The target is a bacterial NUDIX domain-containing protein.

Target sequence: MPISPHIRALREHIGTRLLLLPSAAALVRDGDGRLLLVRHAELGVWGLPGGAIEPDEQPEEAAVRETEEESGLQVEIVRLLGVFGGPEYRITYRNGDKTAYVPIVYEARVVGGAPRPDGLETSEVAWHAPSTVATLPLTPLSRAVLDQVL

Starting minibinder sequence: MAKESEFDELIQAVVEKDAPLDILEHKPKGGEQVLLLQAEANYPAEKAKEIVKELEEENPDYEVVKEKLTKYQSKKEEVTVFEASFRKKEKN

Predicted starting complex, target first:
């Protein structure tokens, strides 16, 4: 998953050292209870729309922005589902970068747009039934989050 | 400051393999704390299994408790993802 310019600049100074990072994600349901997931282009696995919160950005704004960027769908926040953290949200990427995520997860609903991958980070956007989600290969962060919110 | 992980030695060993494996410390609902390794989609399962076997042999404080190969269709191609979970052995 490509990192924001802000985090990239930090990594230039701290290397692979453990970074504590707030992130935002959206749980978007359709009328049949299916979940919106995006497939990551390089990883080839599925996850919730979401990403790091930018400086000067509210967490809700980050969830909305990331959902539109990654899926083409415009959403509005319904409610906060939770704020998570701890050792179950520590990821070490294959390059050695260590991140302890604090994901802020919102329920959201579609208010516009159309499903469209961004063509860079995401290769596919789809609605998945909860039973299908249980069988999908998920990004590690989305796996941890979905274990808590589903 | 950061809590020292019971998996720190194994995490370092995985990174040193320089393979396309992402690492998550994870406690499945109702389960025990594990270190989950997830291979990049379509990374050959036999290569991933060899790496996991080497890791277990080289790091005797840990053992594999689960391996999973997931297959699914995505538009025009079959996608496979290999995963393995380690636990830290109890001292005896």
């Amino acid at each position: 998953m490509p990192i924001s310019p802000h985090i990239r600049a930090l990594r230039e100074h701290i290397g692979t050292r453990l970074l504590l990072l707030p992130s935002a994600a959206a749980l978007v349901r359709d009328g049949d209870g299916r979940l919106l997931l995006v497939r990551h282009a390089e990883l080839g696995v599925w996850g919730l729309p979401g990403g790091a919160i930018e400086p000067d950005e509210q967490p809700e704004e980050a969830a909305v922005r990331e959902t539109e960027e990654e899926s083409g769908l415009q959403v509005e926040i319904v409610r906060l589902l939770g704020v998570f953290g701890g050792p179950e949200y520590r990821i070490t990427y294959r390059n050695g970068d260590k991140t302890a995520y604090v994901p802020i997860v919102y329920e959201a609903r579609v208010v516009g747009g159309a499903p469209r991958p961004d063509g860079l980070e995401t290769s596919e956007v789809a609605w998945h039934a909860p039973s299908t989600v249980a069988t999908l290969p998920l990004t590690p962060l989305s796996r941890a989050v979905l274990d808590q919110v589903l | 400051m950061a809590k020292e992980s019971e998996f720190d030695e194994l995490i370092q060993a995985v990174v040193e393999k320089d393979a396309p494996l992402d690492i998550l410390e994870h406690k499945p609902k109702g389960g025990e704390q594990v270190l989950l390794l997830q291979a990049e989609a379509n990374y050959p399962a036999e290569k991933a299994k060899e790496i996991v076997k080497e890791l277990e042999e080289e790091n005797p404080d840990y053992e594999v408790v689960k391996e999973k190969l997931t297959k699914y269709q995505s538009k025009k191609e079959e996608v496979t993802v290999f995963e393995a979970s380690f636990r830290k052995k109890e001292k005896n």

All structures and effects on binding described here are computed, reflecting a prediction model's assessment of the interface and no laboratory measurement.

## Mutant 1: D22Q/K75E

D22Q/K75E ranks better than the start and becomes the working design. On the binder's first strand, D22 hydrogen bonds to the backbone of target R94, whereas Q22 rests against target L43. Binder D18 now forms a salt bridge with target R94, and binder E40 loses its own. In a binder loop, E75 replaces the lysine's packing against target E124 with a backbone hydrogen bond, although it brings like charges together. Either change could account for the gain.

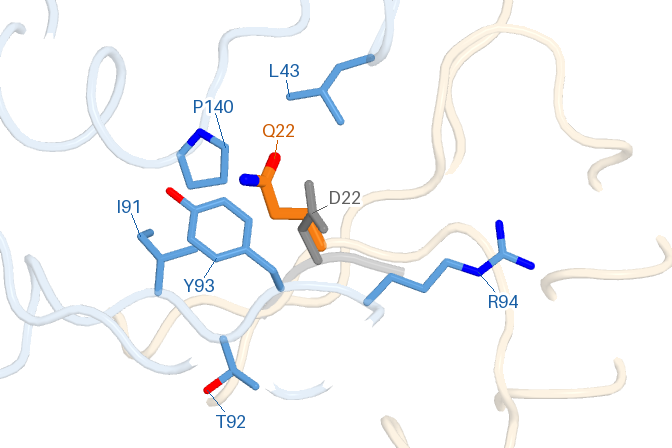
D22Q, with the old side chain in gray, the new one in orange, and target residues including L43, I91 and R94 in blue. The close-ups each come from a single predicted structure, whose polar contacts are dashed; the discussion ignores those that don't recur across predictions.

## Mutant 2: E25Y/V81M

E25Y/V81M ranks worse than the working design and is dropped. On the first strand, Y25 lies against target P87 and R90, which the glutamate only grazes. On the fourth, M81 meets target V45 and P137 just as the valine does. Binder K76 and E77 lose their packing against target E124 and R39, but hydrogen bonds appear elsewhere, so the contacts offer no clear explanation.

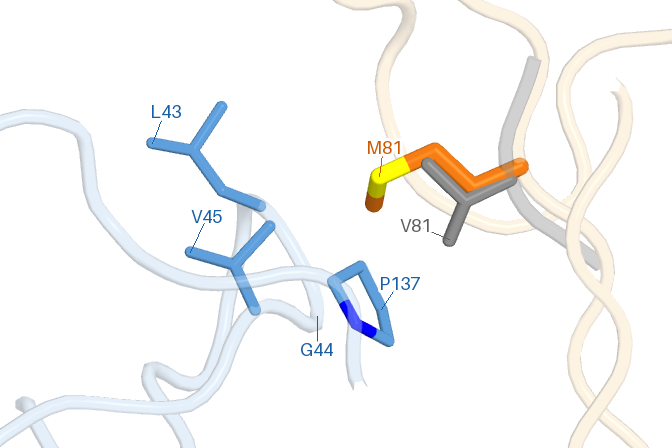
V81M beside target L43, G44, V45 and P137.

## Mutant 3: A39F

With A39F the design ranks better, so the change is kept. The alanine, on the binder's second strand, has no steady target contact, and the phenylalanine only brushes target L43. Elsewhere, binder E25, H26 and Q33 gain contact with target R90, P140 and E88, respectively, while some packing against target L43, G44 and R94 disappears. The benefit is probably indirect, perhaps through how the binder's sheet sits on the target.

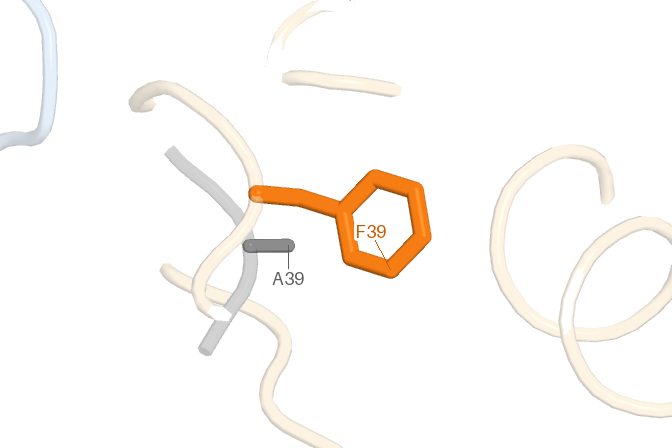
A39F, with no target residue near enough to be drawn.

## Mutant 4: Q22Y/S74H

Q22Y/S74H ranks far worse, and the working design stands. Binder Q22 touches target L43 and I91; the tyrosine keeps L43 but trades I91 for target Y93 and P140. In the loop, H74 retains the serine's hydrogen bond to target E124 and adds packing there and against target R39. Meanwhile binder H26 and L36 both lose target P140. The larger ring at 22 may be displacing its neighbors, though its effect cannot be separated from that of S74H.

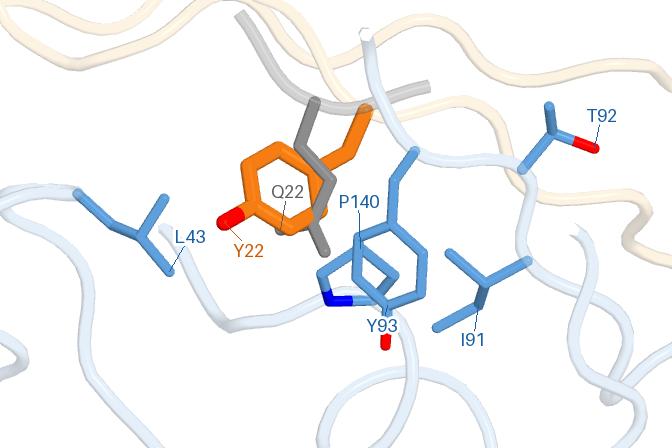
Q22Y among target L43, I91, Y93 and P140.

## Mutant 5: D18T/E83L

The D18T/E83L pair ranks far worse and is discarded. Binder D18 holds target R94 through a salt bridge and a backbone hydrogen bond, while the neutral threonine makes no lasting contact. The neighboring binder A19 loses its backbone bond to that arginine too. On the fourth strand, E83 only skims target P137 and L83 has no steady partner. Releasing target R94 looks like the main cost, but D18T is not tested alone.

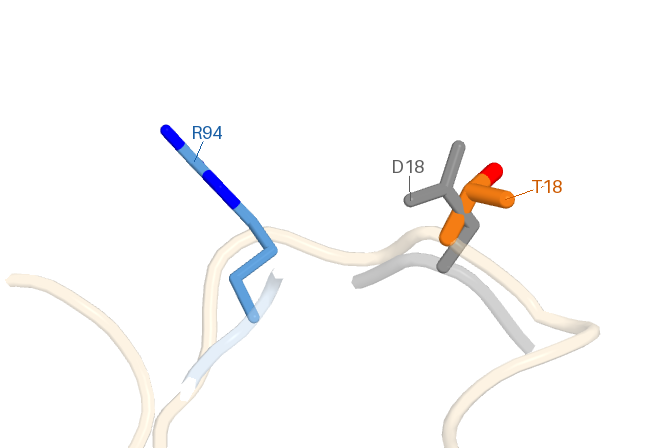
D18T next to target R94.

## Mutant 6: L24Y/E25N

L24Y/E25N ranks better, and both changes join the working design. These first-strand positions keep their partners. Y24 sits against target I91 and P140 as the leucine does, and N25 preserves the glutamate's backbone pairing and packing with target R90. What is new is a contact between binder Q22 and target Y93. An aromatic ring may cover the nonpolar isoleucine and proline more fully, but such similar contacts do not show which change helps.

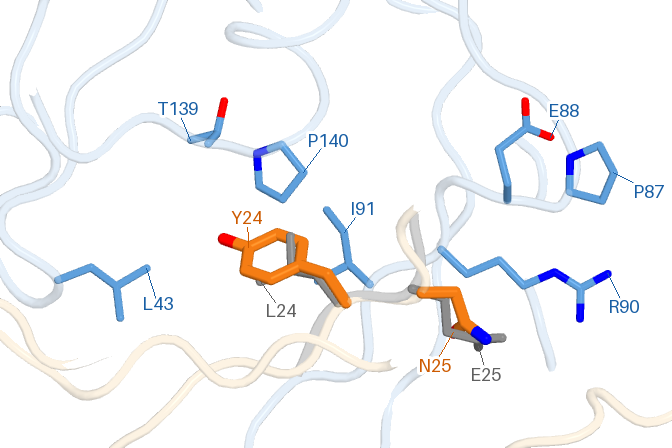
L24Y/E25N with nearby target residues, including E88, R90, I91 and P140.

## Mutant 7: Y72T/V81W

Making Y72T/V81W gives a design that ranks worse, so neither is kept. On the third strand, Y72 hydrogen bonds to target W46 and the backbone of target G44, and nestles against target W46, L136 and P137. The much shorter threonine hardly reaches target T135 and P137. W81 keeps the valine's packing against target G44 and P137 and adds hydrogen bonds to the target backbone at L43 and G44. Those additions apparently fail to make up for the missing tyrosine.

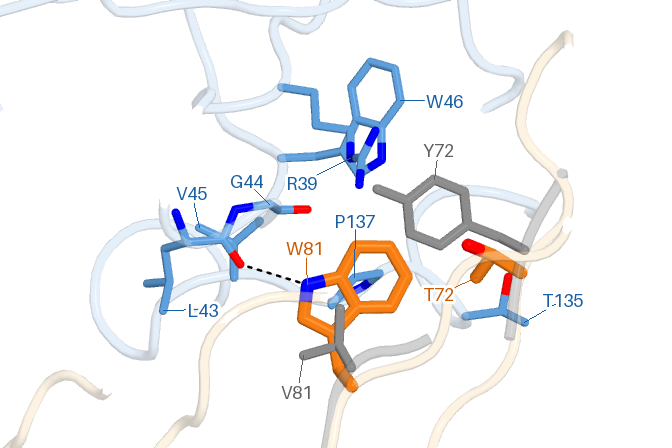
Y72T/V81W facing target residues that include L43, G44, W46 and P137.

## Mutant 8: Y24K

On its own, Y24K ranks worse, and the tyrosine stays. The lysine still lies along target I91 and P140, and it adds a salt bridge to target E88 and a hydrogen bond to that residue's backbone. However, binder H26 exchanges its backbone pairing with target E88 for a different hydrogen bond and loses target P140, while binder Q22 loses target I91. The site seems to prefer a bulky, largely nonpolar side chain, even over one that forms a new charge pair.

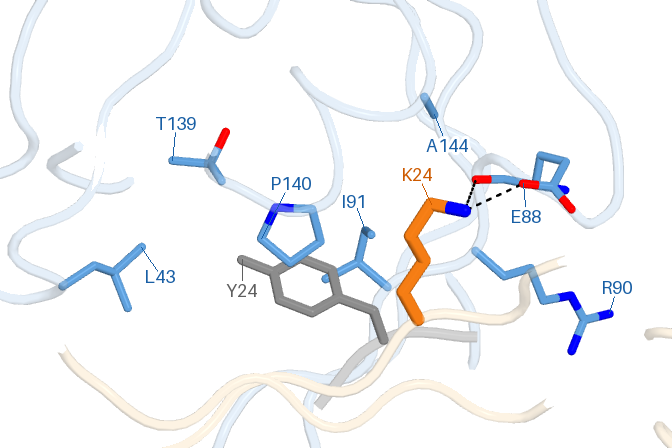
Y24K near target E88, R90, I91 and P140.

## Mutant 9: L36F

L36F ranks about the same and is not adopted. Both leucine and phenylalanine reach from the second strand to target P140, which suggests that either hydrophobic side chain is enough. The backbone hydrogen bond between binder K27 and target Y89 disappears at no evident cost.

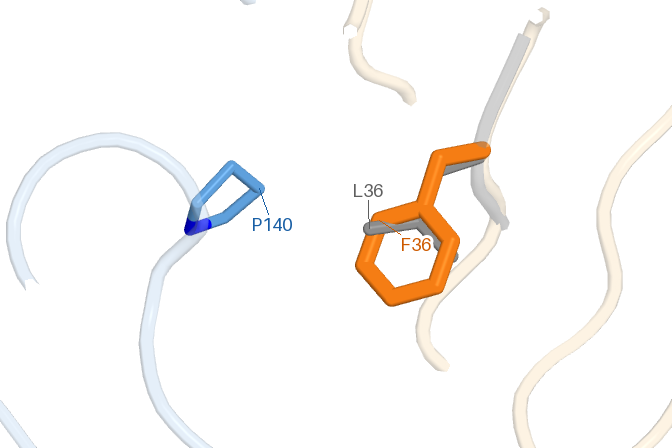
L36F alongside target P140.

## Mutant 10: Q38M

Q38M leaves the ranking essentially unchanged, so the glutamine remains. On the second strand, Q38 hydrogen bonds to the backbone of target L138, whereas methionine leans on target V45. Binder Q22, K27 and Q33 also lose contacts with target I91, Y89 and E88. The new nonpolar contact may roughly offset what is given up.

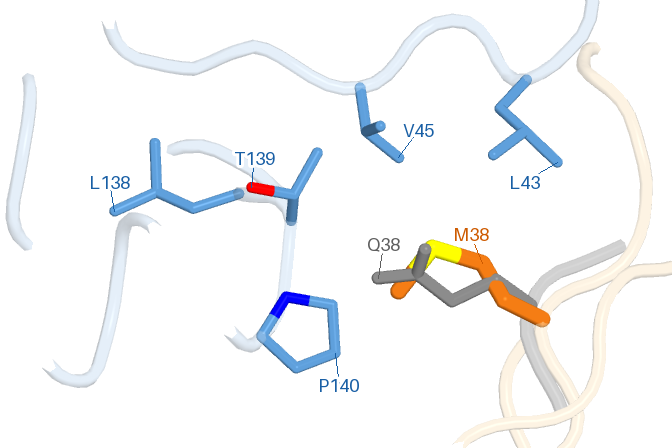
Q38M amid target L43, V45, L138 and P140.

## Mutant 11: F39L

F39L ranks about level with the working design, which keeps F39. Each side chain makes only glancing contact with target L43, and no other contacts change. Since phenylalanine outranks alanine here, hydrophobic bulk seems to matter more than an aromatic ring.

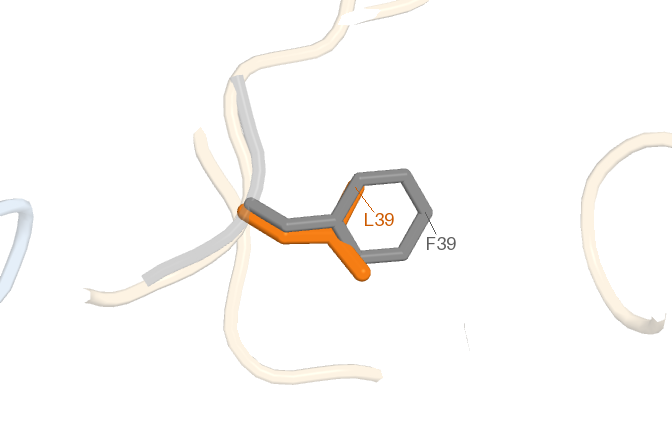
F39L, with no target residue within drawing distance.

## Mutant 12: I23M/K29A

Together, I23M/K29A rank worse and are set aside. M23 keeps the isoleucine's backbone pairing and side-chain contact with target T92. In the loop that follows, A29 gives up the lysine's contact with target D147. Between them, binder H26 and K27 lose their backbone bonds to target E88 and Y89. Despite new contacts elsewhere, this end of the strand appears to loosen, and either change could be responsible.

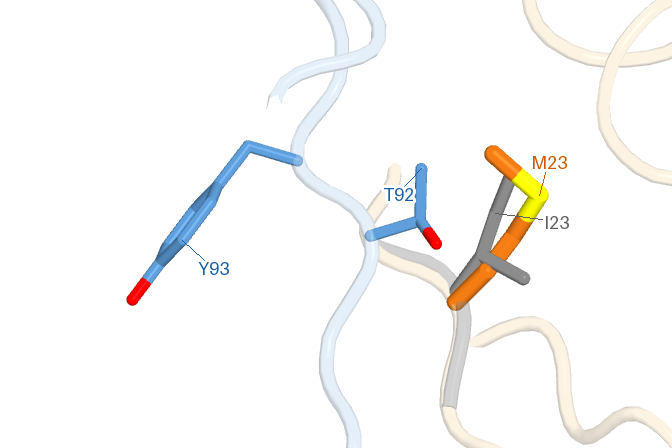
I23M beside target T92 and Y93.

## Mutant 13: I23T/Y72I

I23T/Y72I ranks far worse and is not carried forward. T23 still pairs with the backbone of target T92 but lacks the isoleucine's packing there. I72 retains only target P137, losing the tyrosine's hydrogen bonds to target G44 and W46 and its packing against target W46 and L136. As with Y72T, the likely lesson is that this site needs both the ring's reach and its hydroxyl, though each replacement comes with a second change.

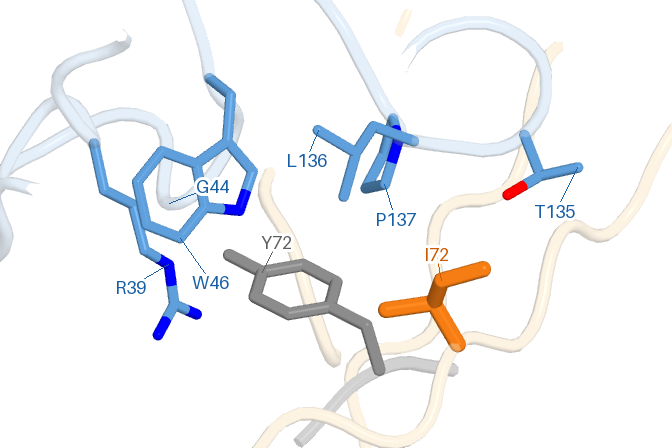
Y72I with surrounding target residues, including G44, W46, L136 and P137.

## Mutant 14: E77R/V79P

With E77R/V79P the design ranks worse, and both are dropped. Binder E77 forms a salt bridge with target R39, while R77 carries the same charge as that partner and finds no steady contact. P79 sits more closely against target R39 than the valine does, but proline lacks a backbone NH and often disturbs a strand. Either the lost charge pair or strain in the fourth strand could explain the result.

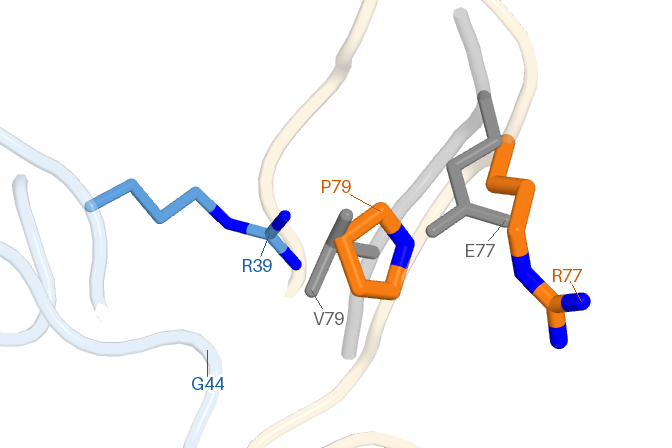
E77R/V79P near target R39 and G44.

## Mutant 15: P20D/N25A

P20D/N25A ranks worse, leaving the working design as it is. D20 forms a salt bridge with target R94, which the proline scarcely touches, but binder A19 loses its backbone bond to that arginine. A25 keeps the backbone pairing with target R90 without the asparagine's packing, and binder K29 loses target D147. The proline may help shape its loop, or alanine may be too small at 25.

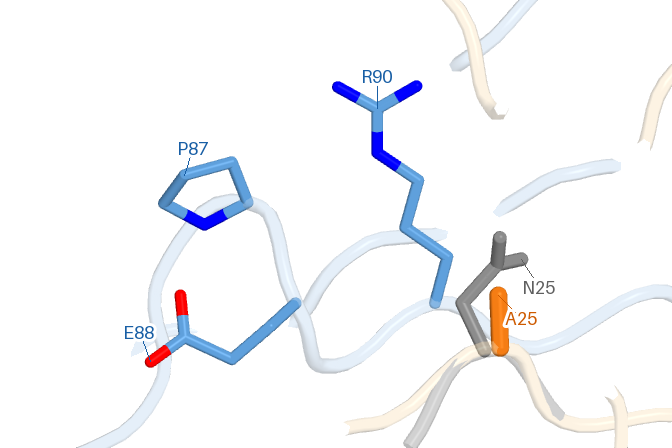
N25A opposite target P87, E88 and R90.

## Mutant 16: L21E/E77L

The L21E/E77L combination ranks far worse and is rejected. Where L21 only grazes target R94, E21 pairs with its backbone, forms a salt bridge with it and touches target L43. Against that, L77 cannot keep the glutamate's salt bridge to target R39. Binder A19 also loses its bond to target R94, and binder N25 comes away from target R90. These losses plausibly outweigh the gains, though neither change is isolated.

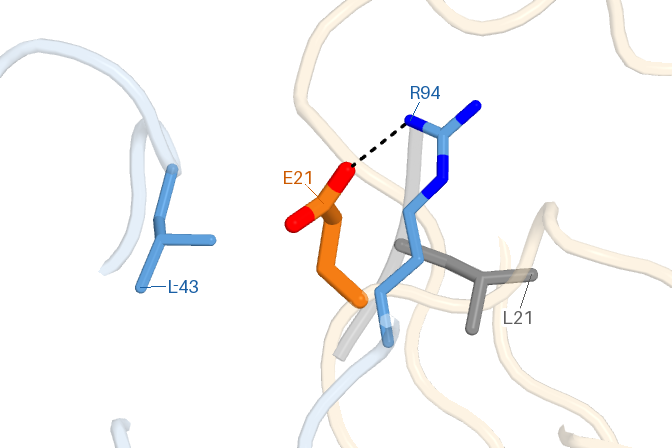
L21E next to target L43 and R94.

## The best design and what the target favors

The best design overall is mutant 6, which carries D22Q/L24Y/E25N/A39F/K75E. It ranks far better than the start, and its interface is predicted with confidence.

Final sequence: MAKESEFDELIQAVVEKDAPLQIYNHKPKGGEQVLLLQFEANYPAEKAKEIVKELEEENPDYEVVKEKLTKYQSEKEEVTVFEASFRKKEKN

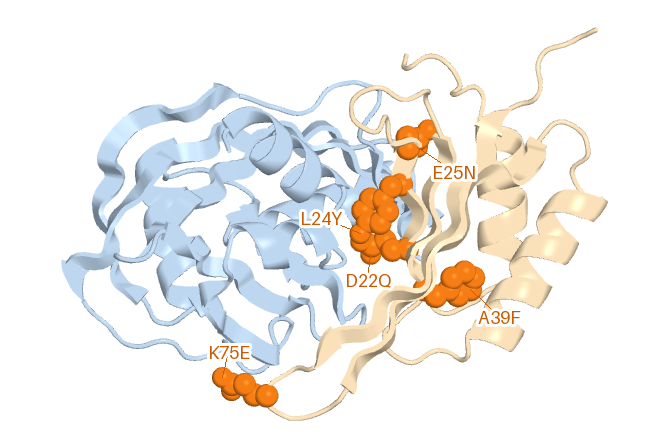
The whole final complex, with the target in pale blue, the binder in pale orange and side chains that differ from the start as orange spheres.

The predictions favor a binder whose first strand pairs with the target's backbone, through binder I23, N25 and H26 opposite target T92, R90 and E88. Along that strand they favor glutamine at 22, isoleucine at 23, a large uncharged side chain at 24 over target I91 and P140, and a modest polar one at 25. On the second strand, binder positions 36 and 39 accept leucine or phenylalanine, and 38 accepts glutamine or methionine.

Beyond those strands, the favored designs keep binder Y72 against target G44, W46 and P137, with acidic residues at binder 18 and 77 facing target R94 and R39. These preferences, like those at 22, 23 and 25, rest on paired changes and are less certain individually.

The predictions argue against shrinking binder Y72, removing either of those acids, or placing lysine at 24 or alanine at 39. They also disfavor extra bulk or a new salt bridge when it comes at the expense of the backbone bonds and packing already in place.